Biochemist: The target is an ATP-grasp domain-containing protein from Vagococcus: MSKLYIQGQTIGIVGGGHLARMLTLTAHKLGLKVAILDPHEHCQASAVADWHIQGEYHNEVYLMQLNQMSDFIIFEYTSYVESQTLPLLKNLPQGLAVLELAHHRLDERRFLNESAVNIPPFEIVHNLVEVYEALESIGFPCVLKTVRRTHTQDDYFEIKELSDVKNAQHLFKEGPCLLESEIPYSKEIRVSVVSNGEDAPVFFPIVEKKLLTGRLEGYYSNANLLREEQDEVYRIAEILSDSLAVQGILTIKMKINEFGIIYVTGFEPTTLDDGIYSEVACSMSQFEAHIRGLCGWPLPLVTVLGEWLTVPIRQAQYSLAVTQLPFQADWRFLFYGQKRAEFDENSLLGHVLIPAEDRNEAIAKMISSHIWND

The starting design is a 64-residue minibinder: SRYAEYERRQDELFKEYWKDYRELAERRKNARDDEEDDEIVEEYIEYHLAFQREQRELEREYLR

Backbone model:
């Protein structure tokens, strides 16, 4: 029987960004308190959390302080996981093994290799000599990724041609790397599954990630897939959720090639930006489902209202986005904080959800608003 | 090859670890109370740390 957590208890969140903010607001609606650990004084969740420990994500002293204050701990991002301190935490309903797999790219790939799913070809490489050797089988384009994620440095490098390889030496500073093929895809999708550790899992709509204009990325809340593609996506999600013994949310990242073959590219045992639409469009949001699942509560089936395009609002777009508030009755705005001088132009400040039953109309309205100049 | 043998050993180590993790997850579902669950988790933590040590030992041997 999974542990039951109830109103009045405290969730500790490692991380204080916008997803931690969304989880905090949802936790409050469910009668729970939230403590966060984040080094930034004005992190987006600090204004709503019951307590804010200002400290580095990996610092053992601050992690132990958070652990003492909390009935259980969760991670906003798997990049905040530290393998040496993770076993010291009292209660991890997300699961120690699942968090380590999502943090450690090679163990994640080993797990996926043992599952009945397709994954992109990969090899483990320890230096540039091994990269040159592996390229004979992996080919171009490919990506070199660190095995262990770091939150303070770039942890991947794109290799499009042989001359790029010499510039990747810095990735080996922390140990071995993963060299992975970039398989051409027609669609990039994500599916979320939630469990309370006891009952059959609950599935969310399949989300499609798209480049909207140049470098601007957005998410459509209902991927345009063939029925057999949808069936395969949910089969994969059920297999992986069961194999991992998921409690809370699991989001699975996939790519579909031009022939309809689905490749799993990774998974995250936490909420992501592709789930933000659920706050306005689902009978139970992904944030509520995650917390209910972690607490051992029953999970109802999810019903969905409408189709949505999720677009980020960054510092560069903030002022123009605000001007749209009085004119866009059907748009749903989520702001995580205010514009600040110390933020760079790419700092995330919010999202907008645009009705997208007609995707061409949604894009046209997005463009005509002039919020996103790219 | 030396690389192929290293990878084979890492894969086998992971398979054994994951099998034991699945058994642990099932034992936790059947735990009678929080005290029994805590004991199961403590046992798992020790096993997980041993797995990580063995992973690092294999890597160290390969890099020698």
């Amino acid at each position: 029987m999974s542990k039951l957590y109830i109103q009045g208890q405290t969730i500790g969140i490692v991380g204080g960004g916008h997803l931690a903010r969304m989880l905090t607001l949802t936790a409050h609606k469910l009668g729970l308190k939230v403590a966060i650990l984040d080094p930034h004084e004005h992190c987006q969740a600090s204004a709503v959390a019951d307590w804010h420990i200002q400290g580095e994500y990996h610092n053992e002293v601050y992690l132990m302080q958070l652990n003492q204050m909390s009935d259980f701990i969760i991670f906003e991002y798997t990049s905040y996981v530290e393998s040496q301190t993770l076993p010291l935490l009292k209660n991890l309903p997300q699961g120690l093994a699942v968090l380590e797999l999502a943090h450690h790219r090679l163990d994640e790939r080993r797990f996926l290799n043992e599952s009945a799913v397709n994954i992109p070809p990969f090899e483990i490489v320890h230096n540039l000599v091994e990269v040159y050797e592996a390229l004979e089988s992996i080919g171009f384009p490919c990506v070199l990724k660190t095995v262990r994620r770091t939150h303070t440095q770039d942890d991947y490098f794109e290799i499009k041609e042989l001359s790029d390889v010499k510039n990747a030496q810095h990735l080996f500073k922390e140990g071995p790397c993963l060299l992975e093929s970039e398989i051409p895809y027609s669609k990039e999708i994500r599916v979320s599954v939630v469990s309370n550790g006891e009952d059959a899992p609950v599935f969310f709509p399949i989300v499609e990630k798209k480049l909207l204009t140049g470098r601007l990325e957005g998410y459509y809340s209902n991927a345009n897939l063939l029925r057999e593609e949808q069936d395969e996506v949910y089969r994969i999600a059920e297999i992986l959720s069961d194999s991992l013994a998921v409690q809370g949310i699991l989001t699975i990242k996939m790519k579909i090639n031009e022939f309809g073959i689905i490749y799993v590219t990774g998974f995250e045992p936490t909420t992501l930006d592709d789930g933000i639409y659920s706050e306005v469009a689902c009978s139970m949001s992904q944030f509520e489902a995650h917390i209910r699942g972690l607490c051992g509560w029953p999970l109802p089936l999810v019903t969905v209202l409408g189709e949505w395009l999720t677009v980020p609002i960054r510092q560069a777009q903030y002022s123009l986005a605000v001007t749209q508030l009085p004119f866009q009755a059907d748009w749903r705005f989520l702001f995580y904080g205010q514009k600040r001088a110390e933020f760079d132009e790419n700092s995330l400040l919010g999202h907008v959800l645009i009705p997208a039953e007609d995707r061409n109309e949604a894009i046209a309205k997005m463009i005509s608003s002039h919020i996103w100049n790219d | 090859s030396r690389y192929a043998e290293y990878e084979r050993r890492q894969d086998e180590l992971f398979k054994e670890y994951w099998k034991d993790y699945r058994e642990l997850a099932e034992r936790r579902k059947n735990a009678r109370d929080d005290e029994e669950d805590d004991e199961i988790v403590e046992e798992y933590i020790e096993y997980h740390l041993a797995f990580q040590r063995e992973q690092r030992e294999l890597e160290r041997e390969y890099l020698r």

Where do they meet?

Structural biologist: The binder's two helices lie across a mostly helical site, where the target presents hydrophobic Leu96, Leu101 and Phe111 alongside charged Glu100, Asp107, Arg110 and Glu114. All the structures and binding effects here are computed, not measured.

Biochemist: In the first round, does H48F+Q55R leave binding intact?

Structural biologist: Yes, and it is predicted to improve it. On the binder's second helix, Phe48 keeps histidine's contacts with target Leu96 and Glu100 and adds Pro87. Binder Gln55 hydrogen-bonds to target Asp107, whereas arginine forms salt bridges with Asp107 and Glu100 and a hydrogen bond with His104. Either edit could help, and both enter the working design.

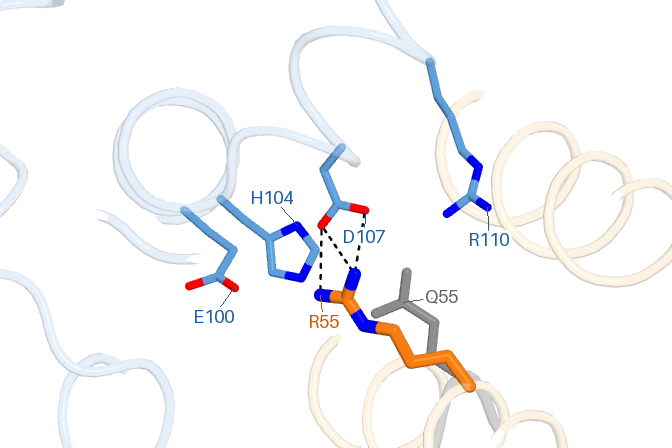
Q55R is shown with target Glu100, His104, Asp107 and Arg110, the old side chain in gray, the new in orange and the target's in blue. The close-ups each come from a single predicted structure, whose polar contacts are dashed; the discussion ignores those that don't recur across predictions.

Biochemist: Should D11W+D37E be considered a gain-of-binding variant?

Structural biologist: No, it loses predicted binding heavily, and no reliable complex emerges. Tryptophan cannot replace the salt bridge from Asp11, on the binder's first helix, to target Arg110. That seems the likelier cause, since binder Asp37 has no consistent target contact.

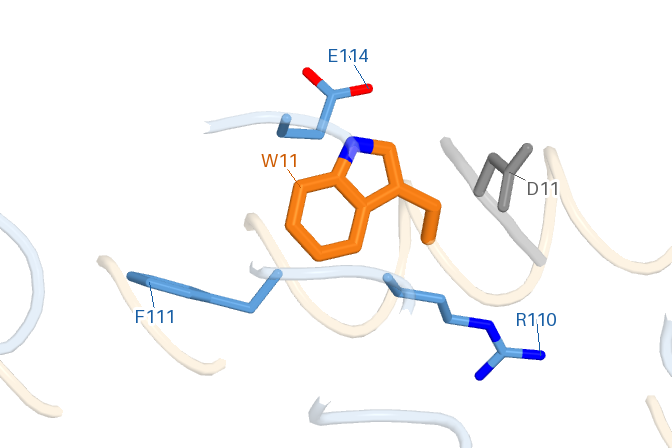
D11W is shown with target Arg110, Phe111 and Glu114.

Biochemist: If we make K15R+I45V, do we lose affinity?

Structural biologist: No, predicted affinity is about the same. Arginine preserves lysine's salt bridge to target Glu114, and valine rests against target Pro87 as isoleucine does. Neither edit is adopted in this round.

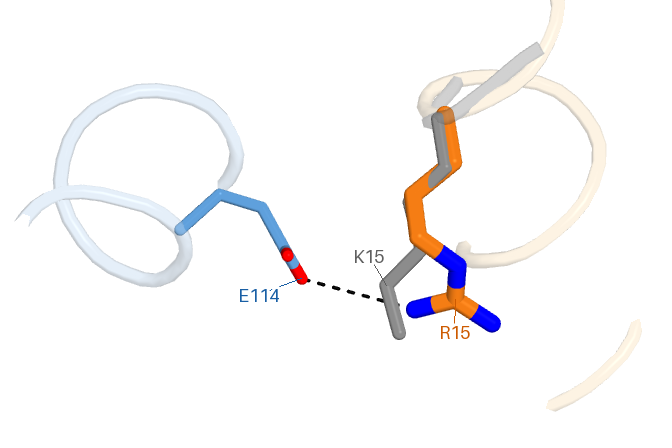
K15R is shown beside target Glu114.

Biochemist: What is your best estimate: does Y21R+E61K strengthen, weaken or preserve binding?

Structural biologist: Weakens it greatly, by this estimate, leaving the binder's placement uncertain. Binder Tyr21 lies against target Ala97 and hydrogen-bonds to the Leu244 backbone, a spot that may suit a ring better than a flexible charge. Binder Glu61 has no regular partner, though its charge reversal could contribute.

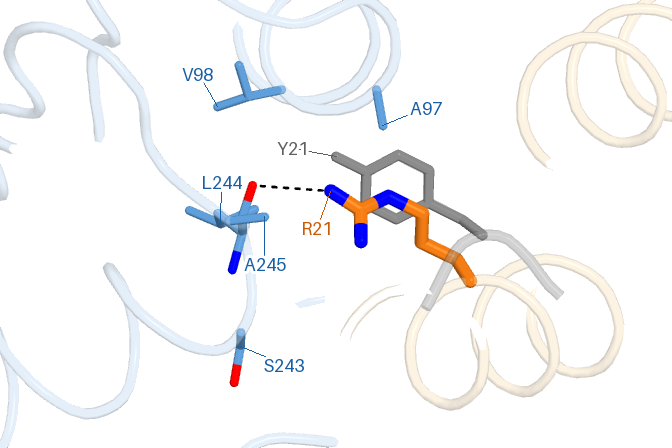
Y21R is shown with target Ala97, Val98 and Leu244.

Biochemist: Does D34W+L49G leave binding intact?

Structural biologist: No, it severely impairs modelled binding, with no dependable bound arrangement. Binder Asp34 and Leu49 only graze target Lys3 and Pro87, respectively, so the contacts don't explain this. Glycine may destabilize the second helix.

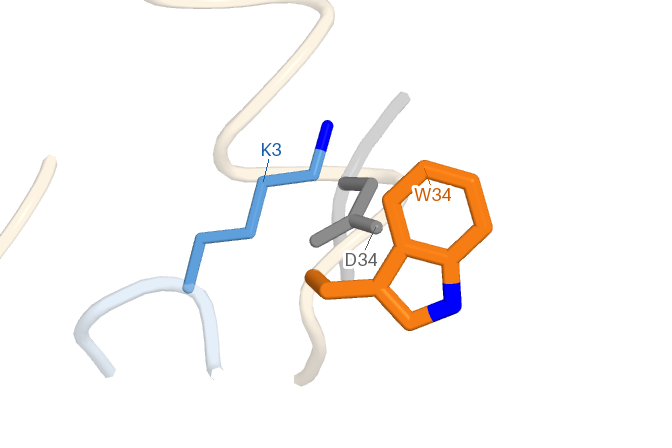
D34W is shown beside target Lys3.

Biochemist: Does R22H+R55T count as a gain of binding?

Structural biologist: No, a large loss is predicted, and the binder cannot be placed reliably. Binder Arg22 leans on target Ser243, while Arg55 reaches target Glu100, His104 and Asp107. The shorter replacements probably fall short of those partners.

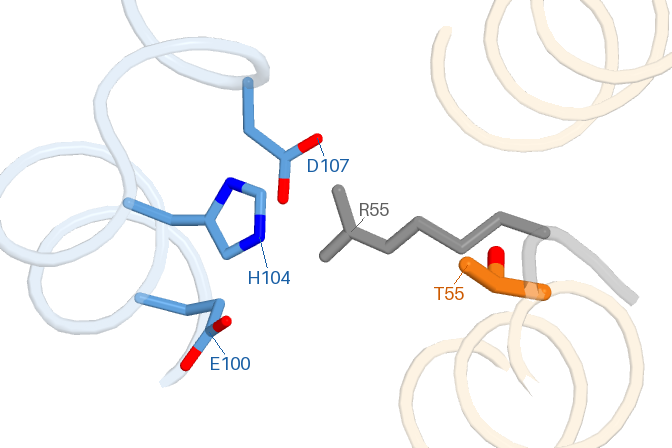
R55T is shown with target Glu100, His104 and Asp107.

Biochemist: With K15R+R55Q, do we lose affinity?

Structural biologist: Yes, computed affinity falls. Binder Arg15 still pairs with target Glu114, but Gln55 trades arginine's network for a hydrogen bond to target Asp107. Since K15R appears harmless alongside I45V, the lost charge and reach at 55 are the likelier cause.

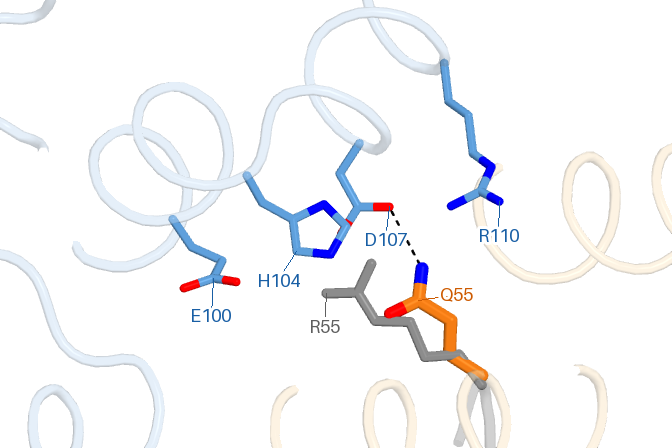
R55Q is shown with target Glu100, His104, Asp107 and Arg110.

Biochemist: Would you estimate that F14Y+D38E strengthens, weakens or preserves binding?

Structural biologist: Weakens it sharply, by this estimate, with no trustworthy complex. Binder Phe14 nestles among target Leu101, Asp107, Arg110 and Phe111, where an added hydroxyl may be costly to bury. Binder Asp38 lacks a stable contact in the working design, but its edit cannot be cleared.

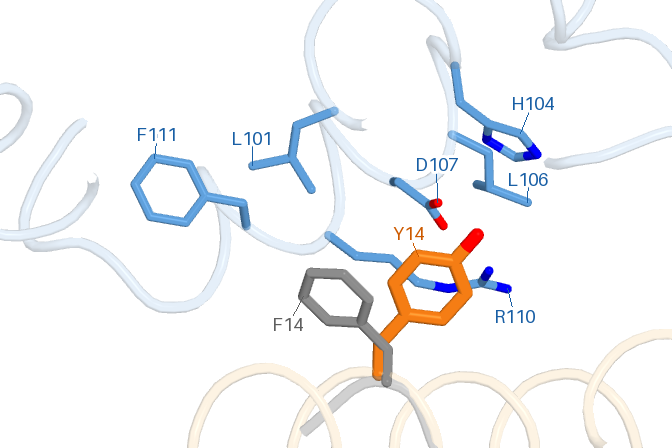
F14Y is laid onto the earlier design's pose among target Leu101, Asp107, Arg110 and Phe111.

Biochemist: Is binding intact after Q10D+K15R?

Structural biologist: Yes, and it is predicted to improve greatly. Binder Gln10 only brushes target Arg110, whereas aspartate forms a salt bridge with it, despite the target's nearby Asp107. Binder Arg15 now hardly meets target Glu114, and Arg55 loses its bridge to target Glu100. The new charge pair plausibly drives the gain, though it isn't tested alone. Both edits join the working design.

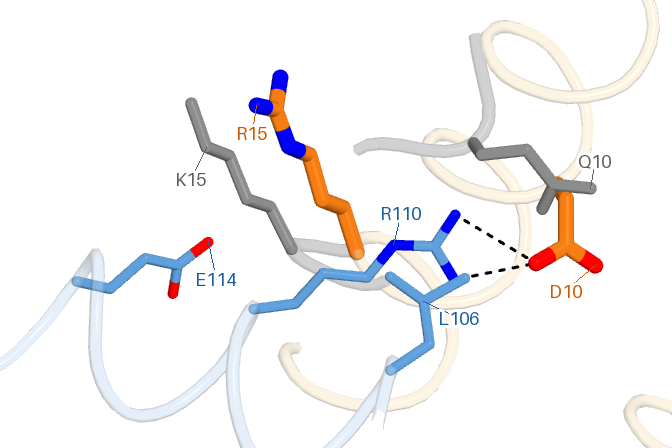
Q10D+K15R is shown with target Leu106, Arg110 and Glu114.

Biochemist: Should F51Y+R56H be considered a gain-of-binding variant?

Structural biologist: No, it loses binding in the prediction. Binder Tyr51 hydrogen-bonds to target Asp107, which phenylalanine scarcely reaches, but His56 gives up arginine's packing against target Gln84. The new bond may not repay that loss or the cost of stripping water from the hydroxyl.

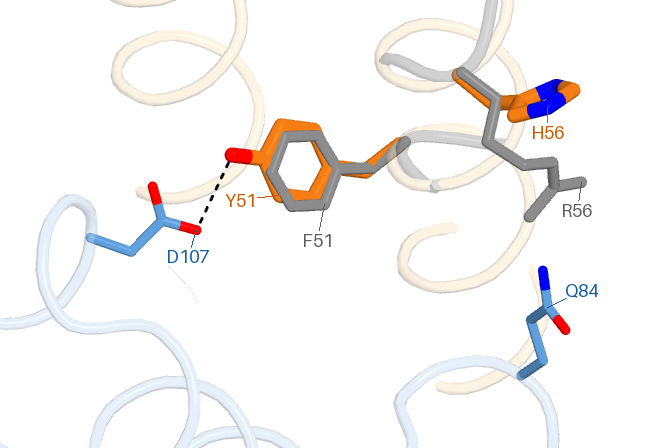
F51Y+R56H is shown with target Gln84 and Asp107.

Biochemist: If we make Y3T+D10W, does affinity drop?

Structural biologist: Yes, predicted affinity falls steeply. Binder Trp10 packs against target Leu106 and Arg110 but forfeits the salt bridge. Binder Tyr3 rests on target His126 and Glu130, whereas threonine only skims Ile124 and Glu130. Both losses may matter.

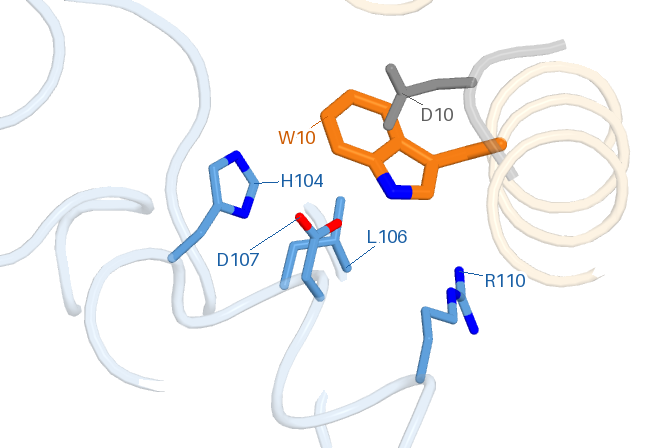
D10W is shown with target His104, Leu106, Asp107 and Arg110.

Biochemist: What is your estimate for Y3N+R55S: stronger, weaker or preserved binding?

Structural biologist: Much weaker, by this estimate, with no convincing placement. Small polar residues replace both the ring against target His126 and the charge paired with target Asp107, and their effects cannot be separated.

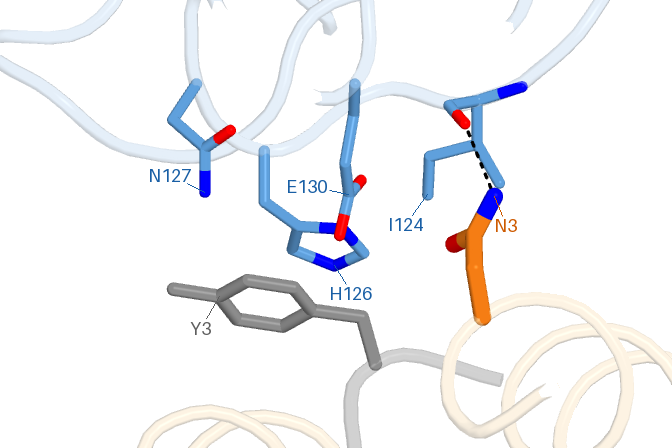
Y3N is shown with target Ile124, His126, Asn127 and Glu130.

Biochemist: Does Y44I+F48M leave binding intact?

Structural biologist: No, it badly impairs predicted binding. Binder Tyr44 covers target Leu96 and Ala97 and hydrogen-bonds to the latter's backbone, while isoleucine just grazes Leu96. Binder Met48 retains target Leu96 and Glu100 but loses Ser83 and Pro87. This patch seems to prefer broad aromatic faces.

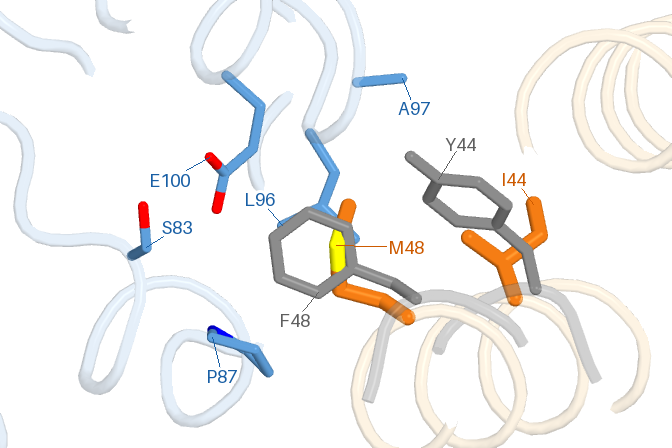
Y44I+F48M is shown with target Ser83, Pro87, Leu96, Ala97 and Glu100.

Biochemist: Is E7P+F14W a gain-of-binding variant?

Structural biologist: No, it is expected to bind far more weakly. Binder Pro7 keeps glutamate's contact with target Ile124 but loses His126, and proline may distort the first helix. Binder Trp14 exchanges target Leu101 for Phe111 and Glu114, perhaps because it is too large to sit as phenylalanine does.

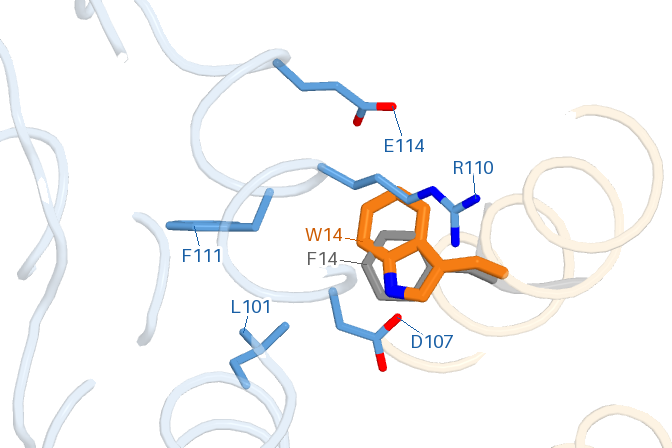
F14W is shown with target Leu101, Arg110, Phe111 and Glu114.

Biochemist: If we make E7D+Y44F, do we lose affinity?

Structural biologist: No, we are predicted to gain it. Binder Asp7 stays against target Ile124 and turns glutamate's packing on His126 into a hydrogen bond. Binder Phe44 still covers target Leu96 and Ala97 without tyrosine's hydrogen bond, suggesting that the ring matters more than the hydroxyl. Both edits are kept, and neither can take sole credit.

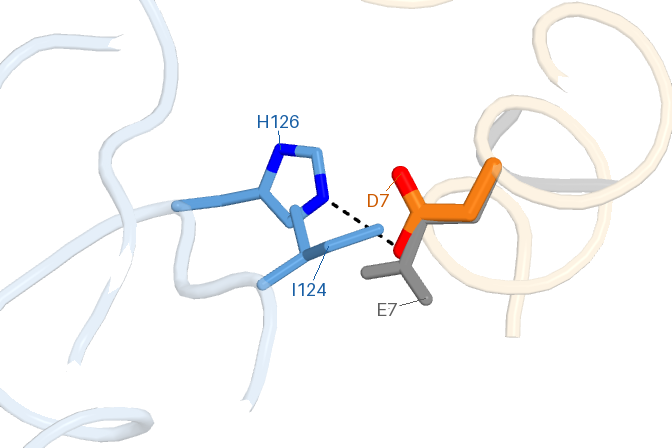
E7D is shown with target Ile124 and His126.

Biochemist: Which design is best overall?

Structural biologist: The one carrying E7D+Q10D+K15R+Y44F+H48F+Q55R, which has a confidently modelled interface and far better predicted binding than the start: SRYAEYDRRDDELFREYWKDYRELAERRKNARDDEEDDEIVEEFIEYFLAFQRERRELEREYLR

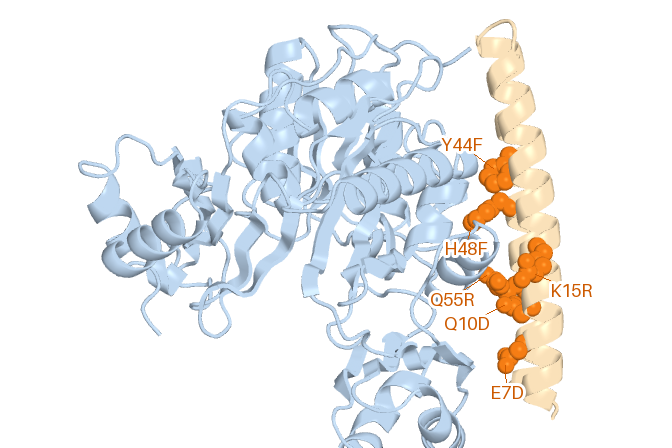
The final complex is shown with the target pale blue, the binder pale orange and side chains that differ from the start as orange spheres.

Biochemist: So what does this target want from a binder?

Structural biologist: The predictions favor aromatic packing flanked by matched charges. Binder Phe44 and Phe48 cover the patch around target Leu96, Phe14 and the unedited Trp18 meet target Leu101, and Tyr3 and Tyr21 rest on target His126 and Ala97. Binder Asp10 and Asp11 pair with target Arg110, Arg55 with target Asp107, and Arg15 with target Glu114, where lysine also seems to serve. Binder Asp7 adds a hydrogen bond to target His126.

Because the edits come in pairs, the preferences of individual positions are inferred. Still, the predictions argue against enlarging binder Phe14, replacing those rings with nonaromatic side chains, shortening Arg55, swapping the acids at 10 or 11 for bulk, or putting glycine or proline within the helices.